Side-chain changes in a minibinder against a DUF1203 protein

The target is a DUF1203 domain-containing protein from Paremcibacter congregatus.

Target sequence: MRRQQMSFIFNALDDREFSHLYGLSDAELAAQGVVTRIADSPSFPCRVTLEGARIGERVLLLNHTHLDVNSPYRASYAIYVRDGAKTRRLAPGELPDYLQNAQIALRAFDRKALLVAYQLTPGSDAHDYLDEMLAQPEVAHVDVHFAGPGCYFGRVTRCP

Starting binder sequence: MSEKEILELLQEVALELSKNAKTEEEYKKARREFADFVFENFGVDDEDEALAKFAFESLFDFILDYKLGKVSEEEFEKTFSGVFNYYFSV

Computed backbone of the complex, before any changes:
Amino acid sequence: MRRQQMSFIFNALDDREFSHLYGLSDAELAAQGVVTRIADSPSFPCRVTLEGARIGERVLLLNHTHLDVNSPYRASYAIYVRDGAKTRRLAPGELPDYLQNAQIALRAFDRKALLVAYQLTPGSDAHDYLDEMLAQPEVAHVDVHFAGPGCYFGRVTRCP
Amino acid sequence: MSEKEILELLQEVALELSKNAKTEEEYKKARREFADFVFENFGVDDEDEALAKFAFESLFDFILDYKLGKVSEEEFEKTFSGVFNYYFSV
């Protein structure tokens, strides 16, 4: 009986990319083009913790280049990072609960960062699509975006 | 109910539920009960229940932080206005 060998990792952003911003004043952050917000709804998903910010929590709104390569698909977008966030590590095959009822876009890229497949889906259905996409040897990673606002949330890679 | 009336009610409920919570386990129970209360009385049918209850648990913590003096009145009222506009305005 063959067991499914391949799985995936949903990767959060590394907190070391943002730790220089933690604890700075609003004025210091504004000088770097970073806007502060206090979370007052579920609309503050952190890309470092892969969770929504808590009510009353300080959140950084900043431009992040999630596909920083010499490709026509080079891309940046505004993202939220909770002030002081630490990188969340998910288990193989695990998806963030935050996505479960979200409408998301899966964008599969090859090693040259060219788009080779895509799928719109509720997060609850995403696991099977990710398995299918990552089974294709030309797919290097799958980027997950919110379908409505279009912003980057996280990156899925094959488990080694 | 007006924004002010809802804010006063939620502060009263949070204080009542927390007043006898002496352990972390009892605190977490009070927080969950607060979130259940808010969702049952003010939640909407098309809202993600798990996400909303997470937010309402964090609202419990935020109210208690305010009562402990960890949040200024200006910051508390401004943040609650956002919460009200998102969850309670109809």

All structures here are computed models, and all binding outcomes are predicted from them rather than measured.

1. The starting binder is the first parent sequence, meaning the best design so far. In its third helix, this step changes alanine 55 to methionine and phenylalanine 62 to aspartate. Ala55 grazes target Ile55, while Phe62 rests against target Ile55 and Gly56. The variant ranks far lower and is dropped. The model cannot place it reliably on the target, perhaps because aspartate puts a charge against a nonpolar patch or because methionine needs too much room.

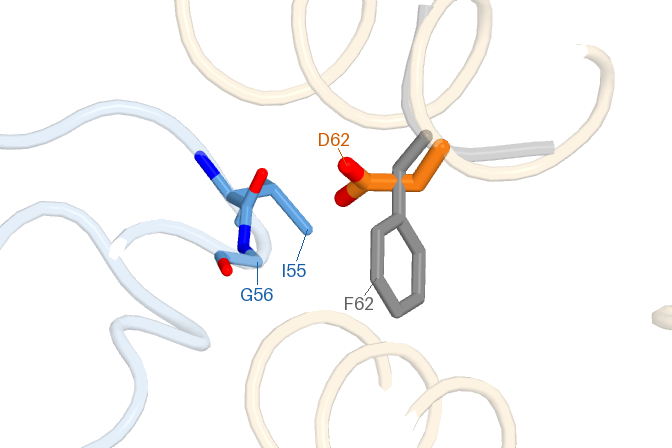
Phenylalanine 62 to aspartate, overlaid on the parent's pose near target Ile55 and Gly56, with the old side chain gray, the new one orange and target residues blue. These views use one predicted model apiece and draw its polar contacts as dashes; the description keeps to bonds found in a majority of the models.

2. Binder arginine 31 changes to lysine, and leucine 59 to tyrosine. Arg31, in helix 2, lies near the like-charged target Arg54; Leu59, in helix 3, contacts target Ile55. The pair is predicted to bind far worse, and the parent sequence stands. No dependable complex emerges. Lysine preserves the positive charge, so crowding by the tyrosine ring is a plausible, though unproven, cause.

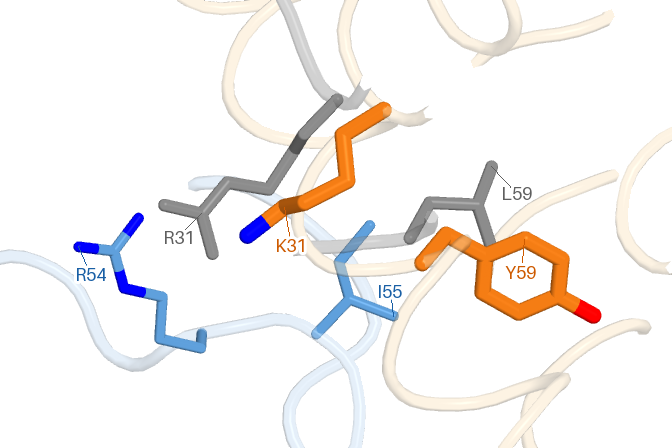
Leucine 59 to tyrosine and arginine 31 to lysine, with target Arg54 and Ile55.

3. This step changes binder phenylalanine 54 to tyrosine and threonine 79 to valine. Phe54, in helix 3, brushes target Gly52, Ala53 and Arg54, and Thr79, in helix 4, leans on target Ile38. The variant scores above the parent sequence and replaces it. Tyr54 forms a hydrogen bond to the backbone of target Gly52 and Val79 keeps the Ile38 contact, although binder Leu59 eases away from target Ile55. The new hydroxyl may anchor the target loop, and valine may better suit a nonpolar neighbor.

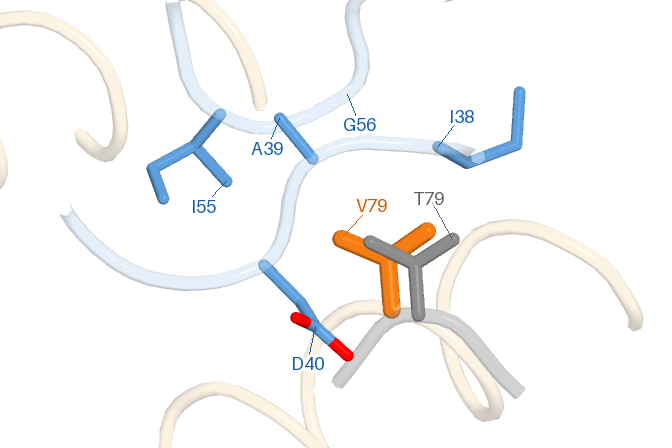
Threonine 79 to valine, near target Ile38, Asp40 and Ile55.

4. Binder asparagine 20, a loop residue with no lasting target contact, changes to lysine, and tyrosine 54, bonded to target Gly52, changes to phenylalanine. The result ranks lower and is set aside. Lys20 makes no stable contact either, while Phe54 only skims the target loop. The missing hydrogen bond is the likely cost, which suggests that the hydroxyl contributes to the gain in step 3.

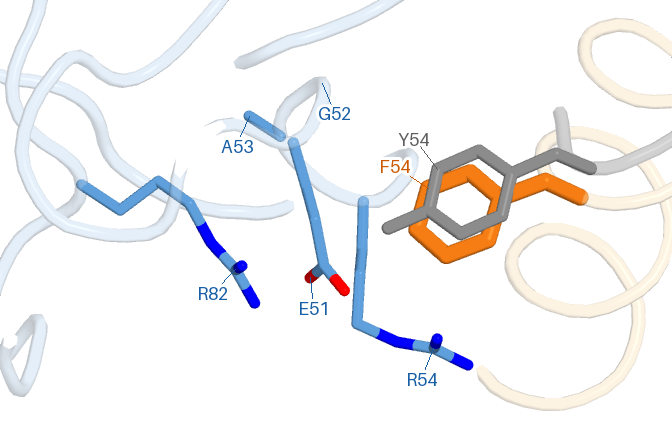
Tyrosine 54 to phenylalanine, beside target Gly52, Ala53 and Arg54.

5. Three binder changes come together: tyrosine 54 to tryptophan, aspartate 61 to lysine and valine 83 to lysine. Tyr54 bonds to target Gly52, and Asp61, in helix 3, forms a salt bridge with target Arg54. Val83, in helix 4, sits against target Asp40 and Ile55 and shares a backbone hydrogen bond with Asp40. By the model, this variant is far less likely to bind, so it is discarded. Its placement is uncertain. Losing the hydroxyl, facing Arg54 with a positive charge and burying a lysine could each contribute.

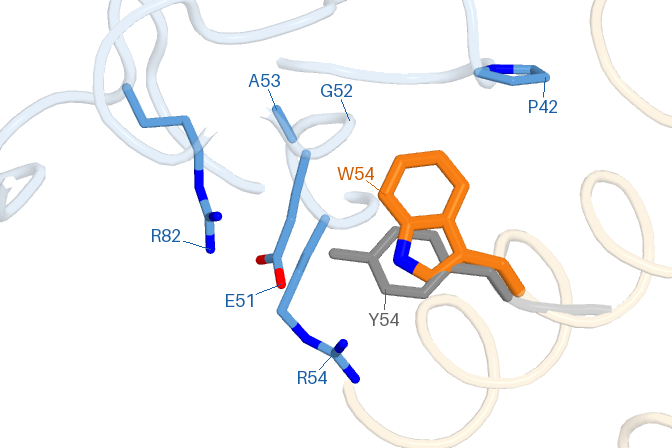
Tyrosine 54 to tryptophan, overlaid on the parent's pose near target Gly52, Ala53 and Arg54.

6. Binder aspartate 48 changes to asparagine, leucine 59 to alanine and valine 83 to arginine. Asp48, in a loop, touches and hydrogen-bonds to target Asn101; Leu59 grazes target Ile55; Val83 meets target Asp40 and Ile55. The combination is expected to hurt greatly and is not kept. The model finds no convincing arrangement. As in step 5, a long charged side chain replaces a compact valine, a suspect that neither step isolates.

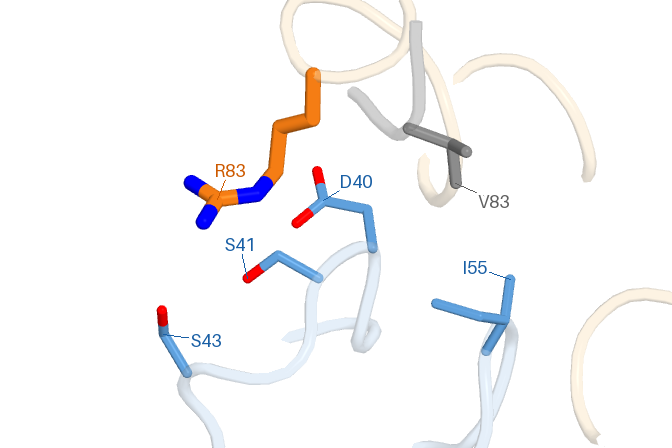
Valine 83 to arginine, overlaid on the parent's pose near target Asp40, Ser41, Ser43 and Ile55.

7. This step changes binder glutamate 47 to aspartate, in a loop, and leucine 68 to asparagine, in helix 3. Neither original residue touches the target consistently. The variant ranks higher and becomes the parent sequence. Asp47 just reaches target Asn101, and Asn68 has no regular partner, so the contacts do not explain the gain.

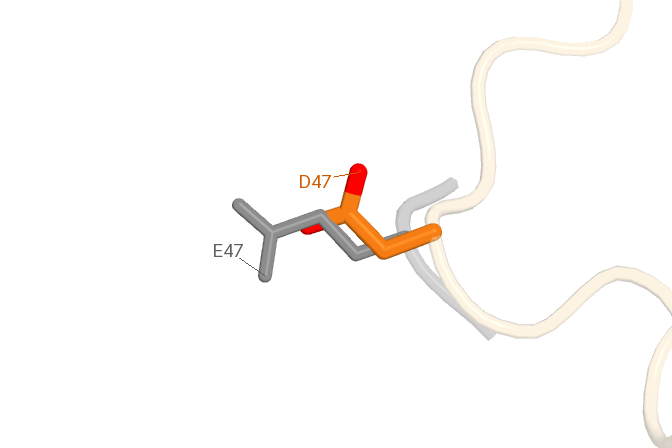
Glutamate 47 to aspartate, with no target residue close enough to be drawn.

8. In binder helix 3, leucine 51 changes to glutamine and serine 58 to glycine. Leu51 lies against target Pro42 and Tyr98, while Ser58 nestles against target Arg54 and Ile55 and hydrogen-bonds to the Ile55 backbone. The variant scores far below the parent sequence, which stays.

Gln51 keeps the leucine's partners, but Gly58 loses the hydrogen bond and most of the packing. The interface also shifts: binder Asp48, Asp61 and Phe62 loosen their hold on target Asn101, Arg54 and Ile55, respectively. Binder Tyr54 and Glu57 now engage target Arg54, and binder Ala55 meets target Ile55, apparently without compensating. Glycine, which lacks a side chain and tends to weaken helices, is the likelier cause.

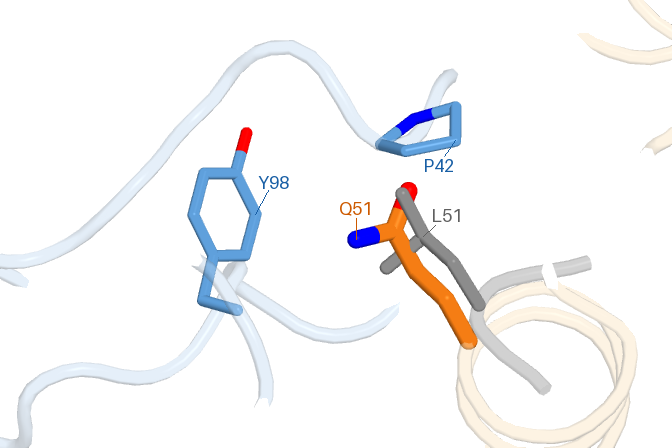
Leucine 51 to glutamine, with target Pro42 and Tyr98.

9. Binder aspartate 48 changes to asparagine, serine 58 to glycine and tyrosine 87 to phenylalanine. Asp48 bonds to target Asn101 and Ser58 to the backbone of target Ile55, while Tyr87, in helix 4, rests on target Pro42. The design is predicted to bind worse and is dropped. Asn48 and Phe87 preserve their contacts, whereas Gly58 again gives up the hydrogen bond and binder Phe62 again slips from target Ile55. The repetition points toward a need for serine here.

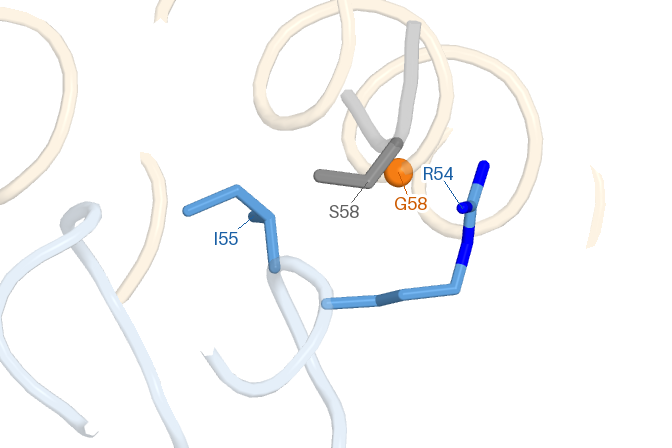
Serine 58 to glycine, with target Arg54 and Ile55.

10. This step changes binder arginine 31 to glutamate, phenylalanine 84 to tyrosine and tyrosine 87 to phenylalanine. Arg31 sits near target Arg54, Phe84 in helix 4 has no persistent target contact, and Tyr87 meets target Pro42. The changes are expected to help, and all three enter the parent sequence. Glu31 forms a salt bridge with Arg54, Tyr84 stays out of the interface and Phe87 still covers Pro42. Turning repulsion into attraction is the most natural explanation, although that change is not tested alone.

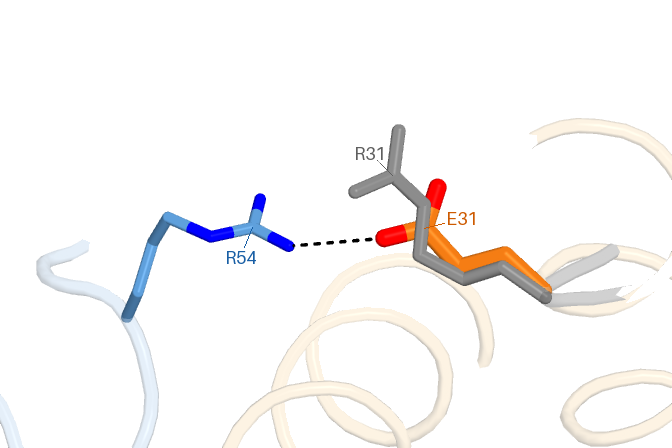
Arginine 31 to glutamate, with target Arg54.

11. Binder phenylalanine 62 changes to isoleucine, and tyrosine 86 to phenylalanine. Phe62 covers target Ile55 and Gly56; Tyr86, in helix 4, lies along target Ser41 and Pro42. The variant ranks far lower and is not kept. Phe86 retains its partners, but Ile62 scarcely reaches its own, even as binder Ala55 settles against target Ile55. The shorter, branched isoleucine probably cannot replace a broad ring, though the lost Tyr86 hydroxyl may also matter.

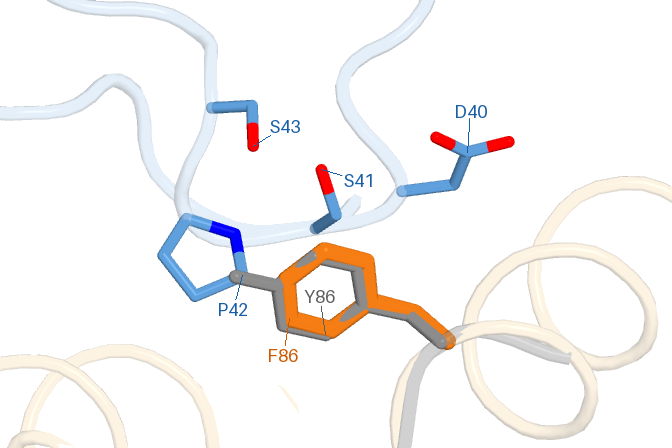
Tyrosine 86 to phenylalanine, beside target Asp40, Ser41, Pro42 and Ser43.

12. The binder changes are leucine 59 to proline and valine 79 to histidine. Leu59 lightly touches target Ile55, and Val79, in the current parent sequence, rests against target Asp40. Predicted binding is far worse, so both changes are discarded. With no trustworthy complex, the reasons are inferred: proline probably disrupts helix 3, and histidine may be too bulky or polar for the valine's place.

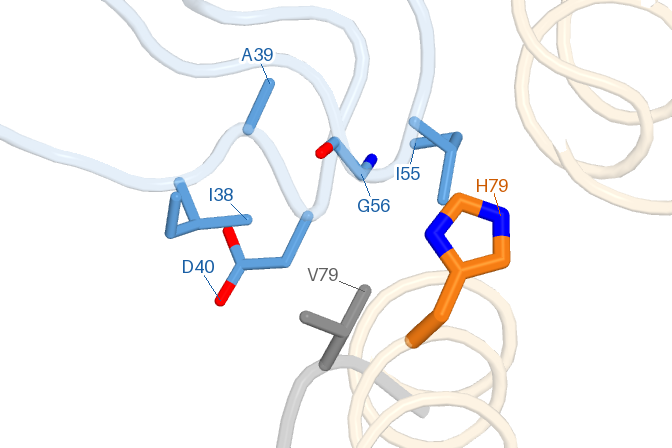
Valine 79 to histidine, overlaid on the parent's pose near target Ile38, Asp40 and Ile55.

13. Binder aspartate 61, which pairs with target Arg54, changes to leucine, and valine 79, which contacts target Asp40, changes to tyrosine. The design scores far below the parent sequence and is dropped. The model cannot settle on a bound position. Leucine cannot form the salt bridge, and a ring at position 79 may crowd the interface, as suspected in step 12.

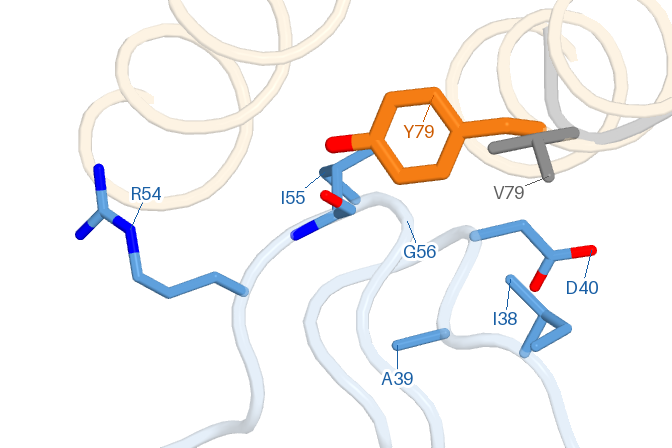
Valine 79 to tyrosine, overlaid on the parent's pose near target Ile38, Asp40 and Ile55.

14. This step changes binder asparagine 20 to lysine, alanine 50 to proline and valine 90 to glutamine. Ala50 is in helix 3, the others are in loops, and none holds a target contact. The variant ranks about level, leaving the parent sequence in place. Only Pro50 reaches the target, brushing Asn101. Proline is probably tolerated because it lies near the start of the helix, where its missing backbone hydrogen matters little.

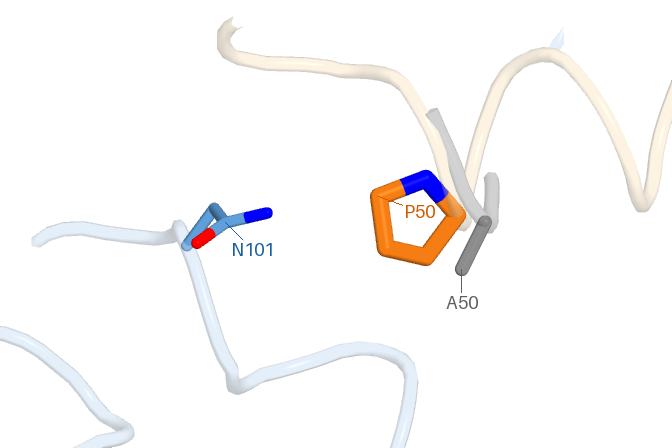
Alanine 50 to proline, with target Asn101.

15. Binder phenylalanine 42 changes to alanine, and leucine 51 to glutamine. Phe42 is a loop residue without a regular target partner, while Leu51 meets target Pro42 and Tyr98. By the model, binding is about as likely as before, and the parent sequence is retained. Gln51 keeps close contact with Pro42 only. This tolerance of glutamine strengthens the case against the glycine in step 8.

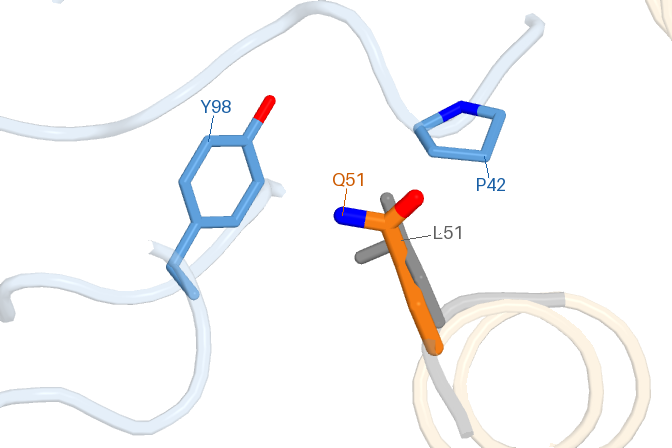
Leucine 51 to glutamine, beside target Pro42 and Tyr98.

16. Binder aspartate 48 changes to serine, serine 58 to methionine and tyrosine 86 to leucine. On the target, Asp48 touches Asn101, Ser58 holds Arg54 and Ile55, and Tyr86 covers Ser41 and Pro42. The set is expected to hurt severely and is rejected. No reliable complex is found. Methionine cannot supply the serine's hydrogen bond and may not fit its space, although the other changes could share the blame.

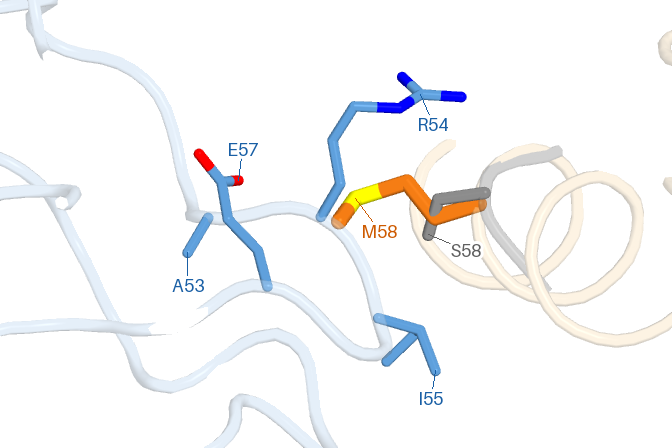
Serine 58 to methionine, overlaid on the parent's pose near target Ala53, Arg54, Ile55 and Glu57.

17. This step changes binder leucine 51 to glutamine and glutamate 75 to leucine. Leu51 contacts target Pro42 and Tyr98, and Glu75, in helix 4, skims target Ile38 and Gly56. The variant scores about the same as the parent sequence and is not adopted. Gln51 keeps both partners, Leu75 presses against target Ile38, and binder Ala55 meets target Ile55. Added packing, it seems, need not improve the prediction.

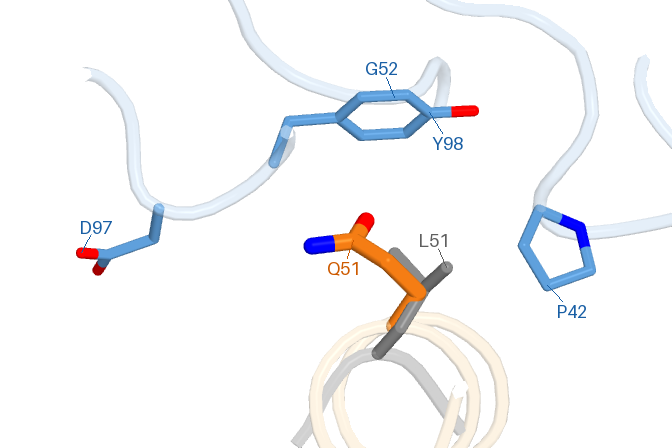
Leucine 51 to glutamine, among target Pro42, Gly52, Asp97 and Tyr98.

18. Binder aspartate 48 and alanine 55 each change to asparagine. Asp48 lies against target Asn101, while Ala55 lightly touches target Pro42 and Ile55. The variant is predicted to bind worse and is set aside. Asn48 keeps its contact, but Asn55 now presses on Pro42, and binder Leu51 loses its own contact there. The larger, polar residue at position 55 may be displacing its neighbor on a nonpolar surface.

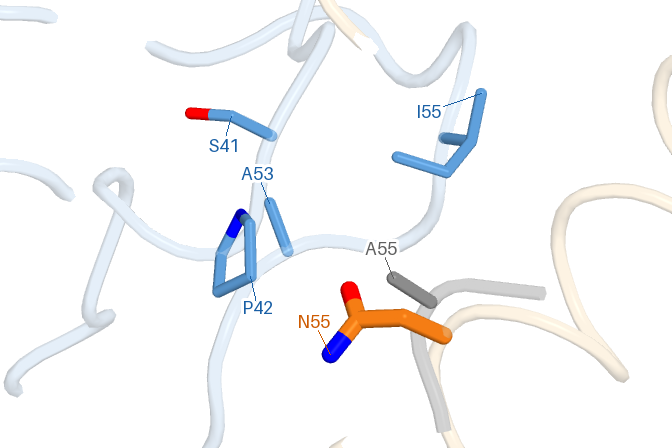
Alanine 55 to asparagine, among target Ser41, Pro42, Ala53 and Ile55.

The best design overall comes from step 10 and ranks far higher than the start, with a confidently modeled interface. It carries Tyr54 and Val79 from step 3, Asp47 and Asn68 from step 7, and Glu31, Tyr84 and Phe87 from step 10.

Final binder sequence: MSEKEILELLQEVALELSKNAKTEEEYKKAEREFADFVFENFGVDDDDEALAKYAFESLFDFILDYKNGKVSEEEFEKVFSGVYNYFFSV

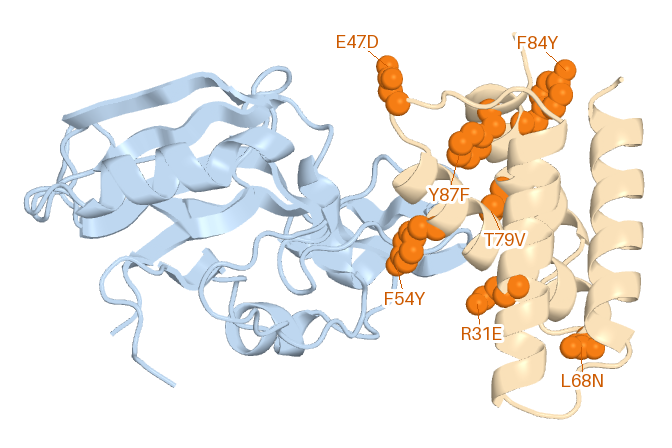
The final complex, with the target pale blue, the binder pale orange and side chains that differ from the start as orange spheres.

The predictions favor a binder that complements the target stretch from Gly52 to Gly56. Acidic side chains at binder positions 31 and 61 pair with target Arg54, the hydroxyls of binder Tyr54 and Ser58 suit the backbone at target Gly52 and Ile55, and an aromatic ring at binder position 62 covers target Ile55 and Gly56.

Against the target loop from Asp40 to Pro42, they favor compact valines at binder positions 79 and 83 and aromatic rings at 86 and 87. Nearby, binder position 55 appears best kept small, position 51 accepts leucine or glutamine, and Asp48 rests against target Asn101.

Because the changes come in groups, the warnings are inferences. The predictions disfavor positive charge facing target Arg54 and, in the binder, glycine or methionine at 58, tyrosine or proline at 59, loss of the ring at 62, rings at 79 and long basic side chains at 83.